# Side-chain changes in a nanobody against a bacterial carrier domain-containing protein

Target, a bacterial carrier domain-containing protein: MKRLCSLVAETLGIDANAVGPKTGPGNPPKWDSLAHIQLVAVIEETYGVQMSTEEIVNLQCVSDIATLLQEKGASID

Starting nanobody (numbered sequentially, not by an antibody scheme): QVQLVESGGGLVQAGGSLRLSCAASGFTFRILLMGWYRQAPGKEREFVAAITRRSGNTYYADSVKGRFTISRDNAKNTVYLQMNSLKPEDTAVYYCAVRTQDVDDPVKLFNYWGQGTQVTVSS

Predicted complex (target, then binder):
Amino acid sequence: MKRLCSLVAETLGIDANAVGPKTGPGNPPKWDSLAHIQLVAVIEETYGVQMSTEEIVNLQCVSDIATLLQEKGASID
Amino acid sequence: QVQLVESGGGLVQAGGSLRLSCAASGFTFRILLMGWYRQAPGKEREFVAAITRRSGNTYYADSVKGRFTISRDNAKNTVYLQMNSLKPEDTAVYYCAVRTQDVDDPVKLFNYWGQGTQVTVSS
């Protein structure tokens, strides 16, 4: 969880302490649609996974990202 | 350092087409996403299109959907923008943009910009 939150914070350019499991698109406002695309790319390369358009659209928070990564067999440490 | 080499800009009549290319080189990073932004005189730089390296997912600004197509060649670290049905409103300097990740530290992310290529669409 901490590594994932750090990646989100770095992608958005915000403090890691501002990112938690319920953080998602639109909250913070810097998590806009372009930032979402950039975050998907970061996660795909970091964890070695591919996400479909449906999976990307359905991500509502950091916890959803963690769940999706575990479903794909990745470690979120 | 990342080096970005852009080509394909120029002058074209309204309704015409252009294809932009941008090749990235550099050996100390992973490319996450490549794309294009544009800036018209007196306006702020705006997003045009992007494509992710791993999955090939594409994203477009509403103003170019259906007219522009982004694609990539991962073996060459090259992104292409096919611009069809060009309008005078598409006139701008087009910038290649690359988001990268350090190979050893996943939280080290960087953005790189090309020098820009002028696209001019005459009516």

All structures and binding changes here were computed by a prediction model, not measured.

## CDR1 and CDR2 along the target helix

The first design, L32D in CDR1, was predicted to bind far worse than the start. The binder's Leu32 had rested against target Ala41, Val42 and Glu45, and with aspartate the model could not place the nanobody reliably. A carboxylate probably suited neither the two nonpolar side chains nor the acidic one.

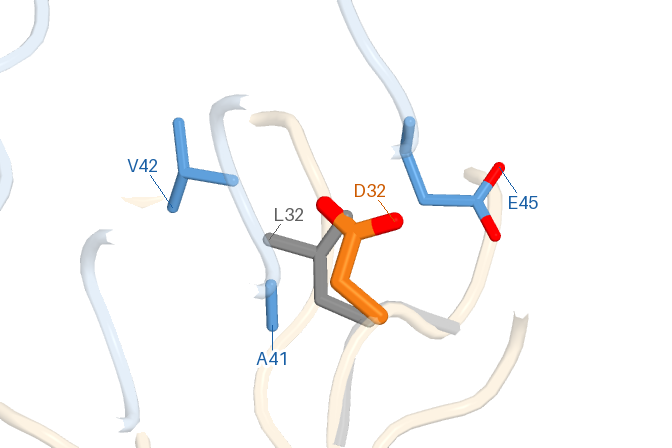
L32D laid onto the earlier pose, with the old side chain gray, the new one orange, and target Ala41, Val42 and Glu45 blue. In every panel, a dashed line is a polar contact in that particular model; the discussion ignores those that don't recur across predictions.

With S55A and Y59F in CDR2, the modelled interaction got weaker. The binder's Ala55 still touched target Gln50 but lacked serine's hydrogen bond to Glu44, while Phe59 met target Ile37 as tyrosine had. The missing bond was a plausible cause, although CDR1 also lost contact with target Ala41 and Val42.

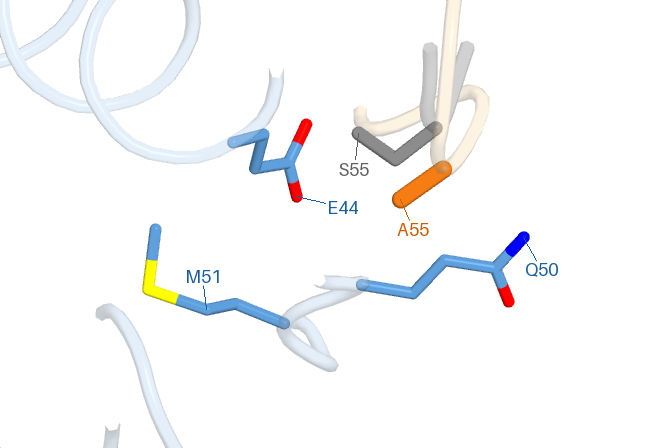
S55A beside target Glu44, Gln50 and Met51.

R54G in CDR2 with V107N in CDR3 was far inferior by the score, and no dependable complex emerged. The binder's Arg54 had stretched across target Glu44, Glu45, Gly48 and Gln50, forming a salt bridge with Glu45 and a hydrogen bond to the Glu44 backbone. Its Val107 had covered target Ser6 and Leu7. Either loss could have mattered, and the start remained the running best.

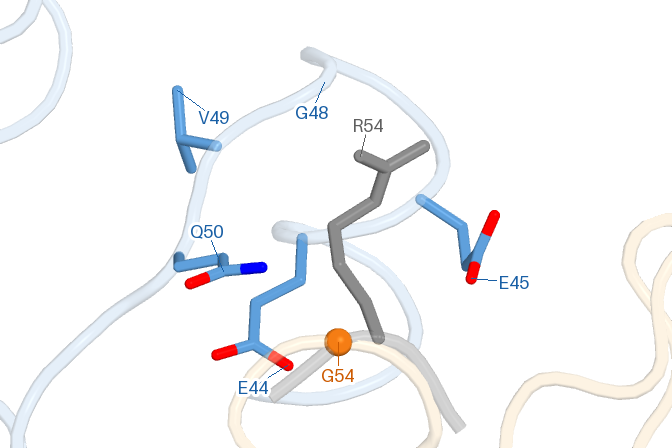
R54G laid onto the earlier pose, near target Glu44, Glu45 and Gln50.

## CDR3 near target Gln38 and Thr46

The CDR3 pair R99Y and V103I was computed to be favorable and became the running best. The binder's Arg99 had hydrogen-bonded to target Gln38, whereas the tyrosine lay against both Gln38 and Val42. Binder position 103 had no consistent contact before or after, so a ring covering nonpolar surface was the likelier explanation, though neither mutation was tested alone.

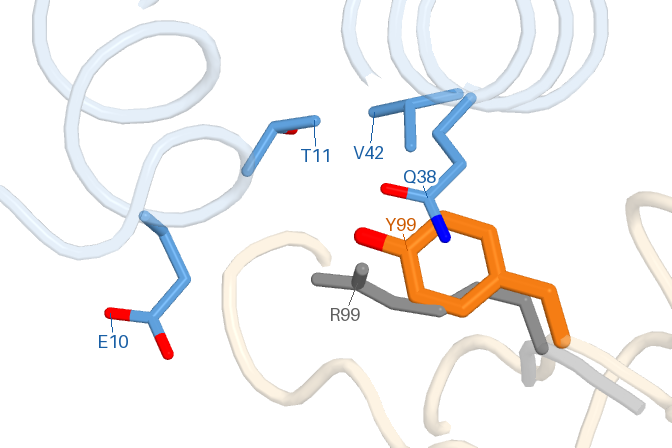
R99Y with target Glu10, Thr11, Gln38 and Val42.

Adding Q101R and N111D, also in CDR3, made the nanobody less likely to bind, by the model. Its Arg101 preserved glutamine's hydrogen bond to target Thr46, and Asp111 gave up only a marginal contact with target Gln38. Those local changes explained little, though the binder's Leu109 also lost its hold on target Glu10 and Thr11.

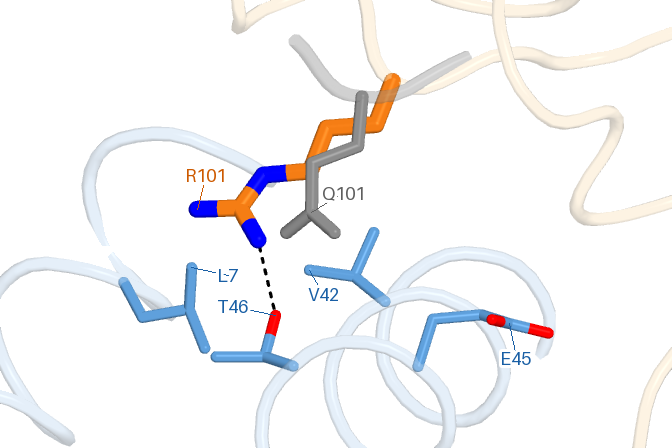
Q101R with target Leu7, Val42, Glu45 and Thr46.

## The loops around target Ile37 and Glu45

N57F in CDR2 was predicted to bind far better and was carried forward. The binder's Asn57 had hydrogen-bonded to the backbone of target Met51 and touched Ile56. Phenylalanine gave up that bond and settled against target Ile37, Thr53 and Ile56. Covering this largely nonpolar patch was apparently worth much more than the polar contact.

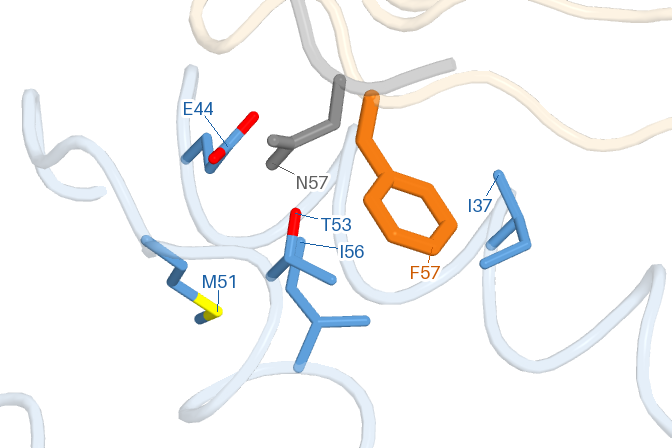
N57F among target Ile37, Met51, Thr53 and Ile56.

Combining L32F with F57V made the modelled interaction much weaker than in the new running best, leaving no trustworthy binding geometry. Valine may have been too short to span target Ile37, Thr53 and Ile56, and phenylalanine may have crowded the spot leucine had filled beside target Ala41 and Val42.

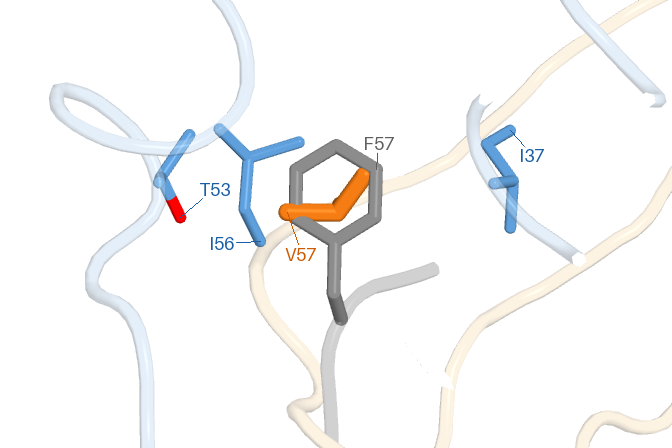
F57V with target Ile37, Thr53 and Ile56.

R54Q with F57L was computed to be strongly unfavorable. The binder's Gln54 bonded to the backbone of target Val49 but lost arginine's salt bridge and broad packing. Its Leu57 reached target Ile37 and Ile56 but not Thr53. Both replacements covered less of the target, which probably contributed.

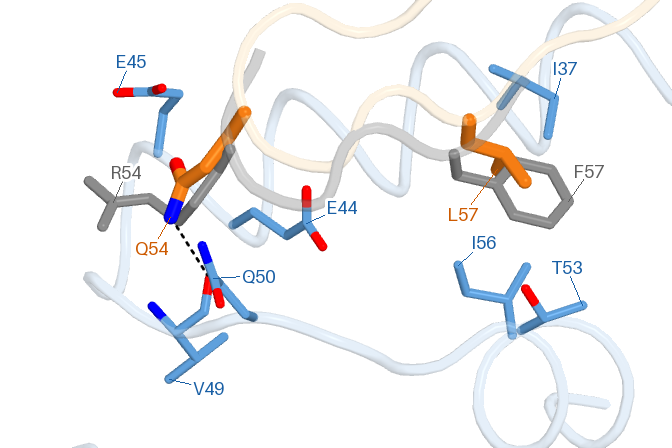
R54Q and F57L with target Ile37, Glu45, Val49, Thr53 and Ile56.

A design with R30E in CDR1 and Y99F in CDR3 was inferior by the score. The binder's Arg30 had only grazed target Glu45, and glutamate now pressed a like charge against it. Phenylalanine kept tyrosine's contacts with target Gln38 and Val42. Repulsion was the visible suspect, but the missing hydroxyl could also have counted.

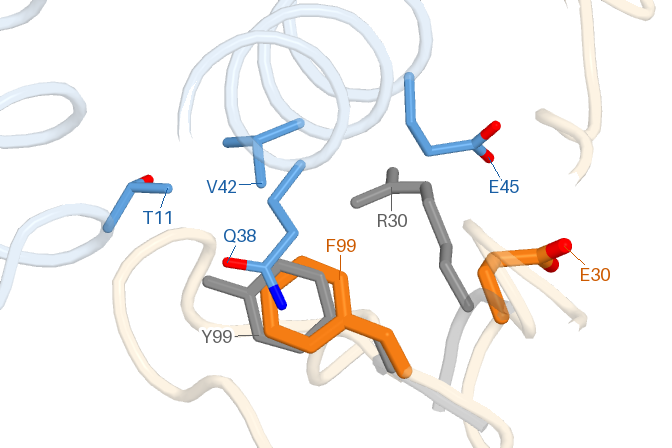
Y99F and R30E with target Thr11, Gln38, Val42 and Glu45.

With L32V in CDR1 and T52I in CDR2, the modelled interaction got stronger, and both mutations joined the running best. The binder's Thr52 had touched only target Ala41, while isoleucine also reached Ile37 and Val40. Its Val32 kept target Ala41 and Glu45 but let go of Val42. Wider hydrophobic contact from Ile52 seemed the likely benefit, though the two effects were not separated.

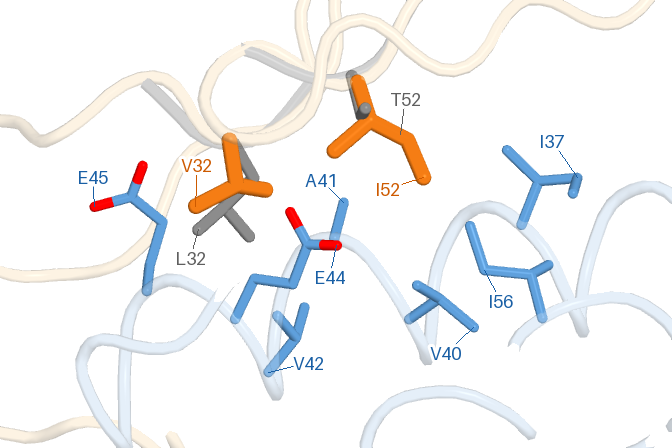
T52I and L32V with target Ile37, Val40, Ala41, Val42 and Glu45.

I52F with Y99F was predicted to bind worse. The binder's Phe52 retained isoleucine's partners and added target Glu44, and Phe99 again kept target Gln38 and Val42. The contacts did not account for the drop. A ring may have fitted less comfortably at binder position 52, or the tyrosine hydroxyl may have mattered.

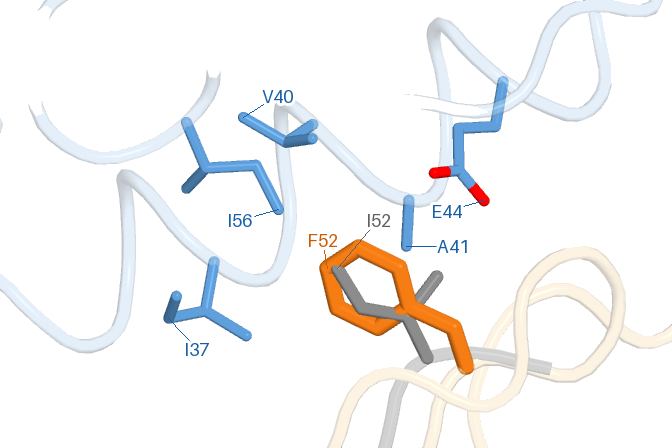
I52F with target Ile37, Val40, Ala41 and Glu44.

## Binder position 54 and the target's acidic pair

R54T with L109T in CDR3 was computed to be unfavorable. The binder's Thr54 hydrogen-bonded to target Glu44 and Gln50 but lost the salt bridge to Glu45, which binder Arg30 picked up. Its Leu109 had lain against target Glu10, Thr11 and Val42, whereas threonine only brushed Val42. Shorter reach at both sites was a reasonable explanation.

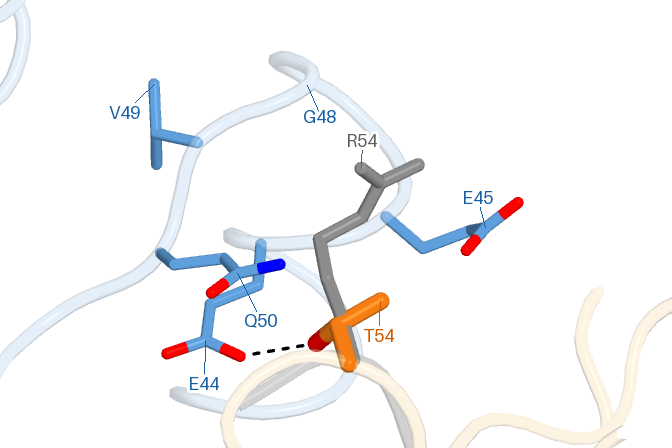
R54T with target Glu44, Glu45 and Gln50.

By the model, R54H with Q101N was much less likely to bind, and its placement on the target was uncertain. Histidine, shorter than arginine and mostly neutral, was probably a poor partner for target Glu45. Asparagine may also have fallen short of target Thr46, which glutamine had hydrogen-bonded.

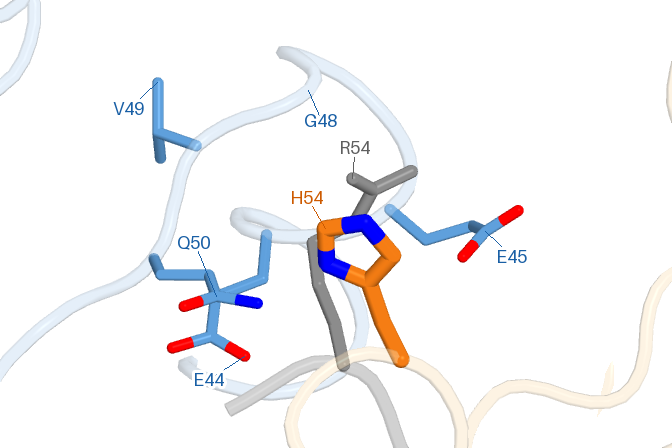
R54H with target Glu44, Glu45, Gly48 and Gln50.

L33I in CDR1 with R54M was far inferior by the score. Methionine lay against the same target residues as arginine but made neither the salt bridge nor the backbone hydrogen bond, suggesting that shape alone was not enough. However, binder residue 33 also shifted from target Gln38 and Ala41 to Ile37, so the lost charge could not take all the blame.

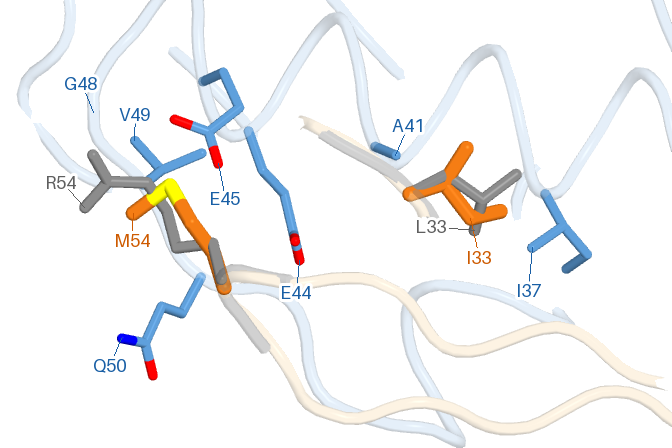
R54M and L33I with target Ile37, Ala41, Glu44 and Glu45.

R54N with F57S was predicted to bind far worse. The binder's Asn54 touched target Glu44 and hydrogen-bonded to Val49 and Gln50, but both it and binder Arg53 were left without a salt bridge to Glu45. Serine vacated the patch around target Ile56 and only skimmed Met51. A new bridge from binder Arg30 to target Glu45 apparently could not compensate.

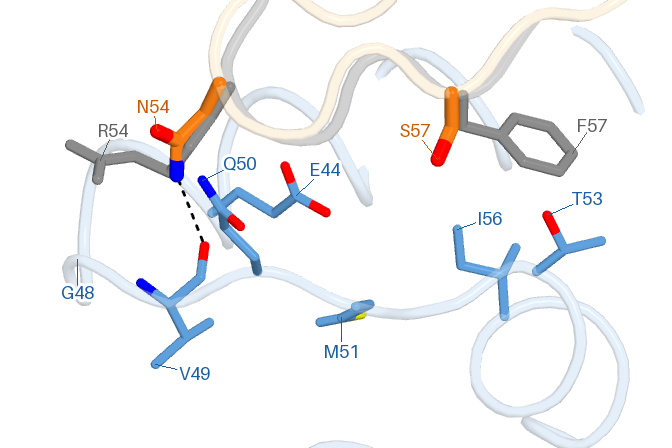
R54N and F57S with target Glu44, Val49, Gln50, Met51 and Ile56.

## CDR3 between target Thr11 and Val42

L109V alone made the modelled interaction weaker. Valine lost leucine's contacts with target Glu10 and Thr11 and scarcely reached Val42. Since both side chains are nonpolar, the difference probably lay in length and shape.

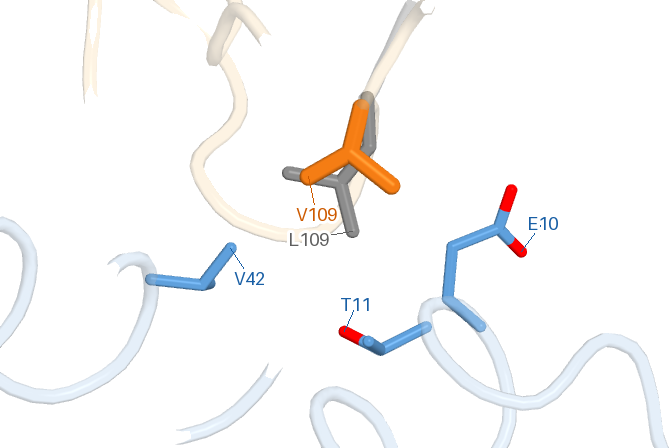
L109V with target Glu10, Thr11 and Val42.

V32L with L109F was computed to be highly unfavorable. The binder's Leu32 touched target Val42 in place of Ala41, and Phe109 kept target Glu10 and Val42 but lost Thr11. Binder Gln101 and Pro106 both came away from target Thr46, hinting that the bulky ring had displaced CDR3, though the reversal at position 32 may have contributed.

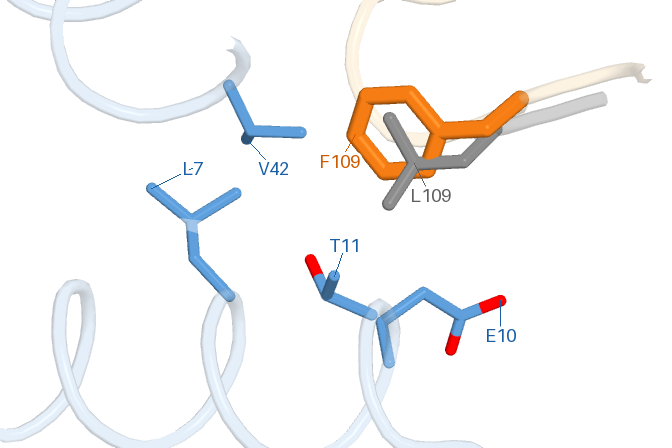
L109F with target Leu7, Glu10, Thr11 and Val42.

## The whole interface

The overall best design carried L32V, T52I, N57F, R99Y and V103I. It was predicted to bind far better than the start, with a confidently modelled interface.

Final sequence: QVQLVESGGGLVQAGGSLRLSCAASGFTFRIVLMGWYRQAPGKEREFVAAIIRRSGFTYYADSVKGRFTISRDNAKNTVYLQMNSLKPEDTAVYYCAVYTQDIDDPVKLFNYWGQGTQVTVSS

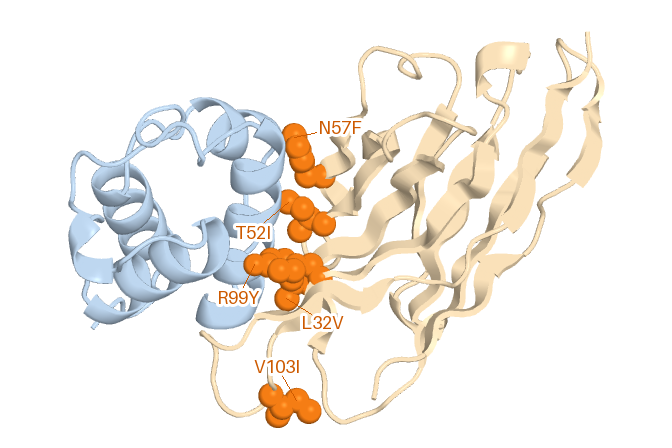
The final complex, with the target pale blue, the binder pale orange and the side chains changed from the start as orange spheres.

For this target, the predictions favored well-fitted hydrophobic side chains along its Ile37 to Val42 stretch and the neighboring helices. The clearest evidence was for phenylalanine at binder position 57, covering target Ile37, Thr53 and Ile56, and leucine at binder position 109, spanning target Glu10, Thr11 and Val42. Paired mutations also supported the binder's Ile52, Tyr99 and a modest aliphatic residue at 32.

At the polar edge, the predictions favored keeping binder Arg54 and Ser55 against target Glu44 and Glu45, and binder Gln101 against target Thr46. Every design replacing Arg54 was predicted to bind worse, though each carried a second mutation. The binder changes to avoid, by the model, were acidic residues near target Glu45, smaller side chains at 57 or 109 and, less certainly, aromatic rings at 32, 52 or 109.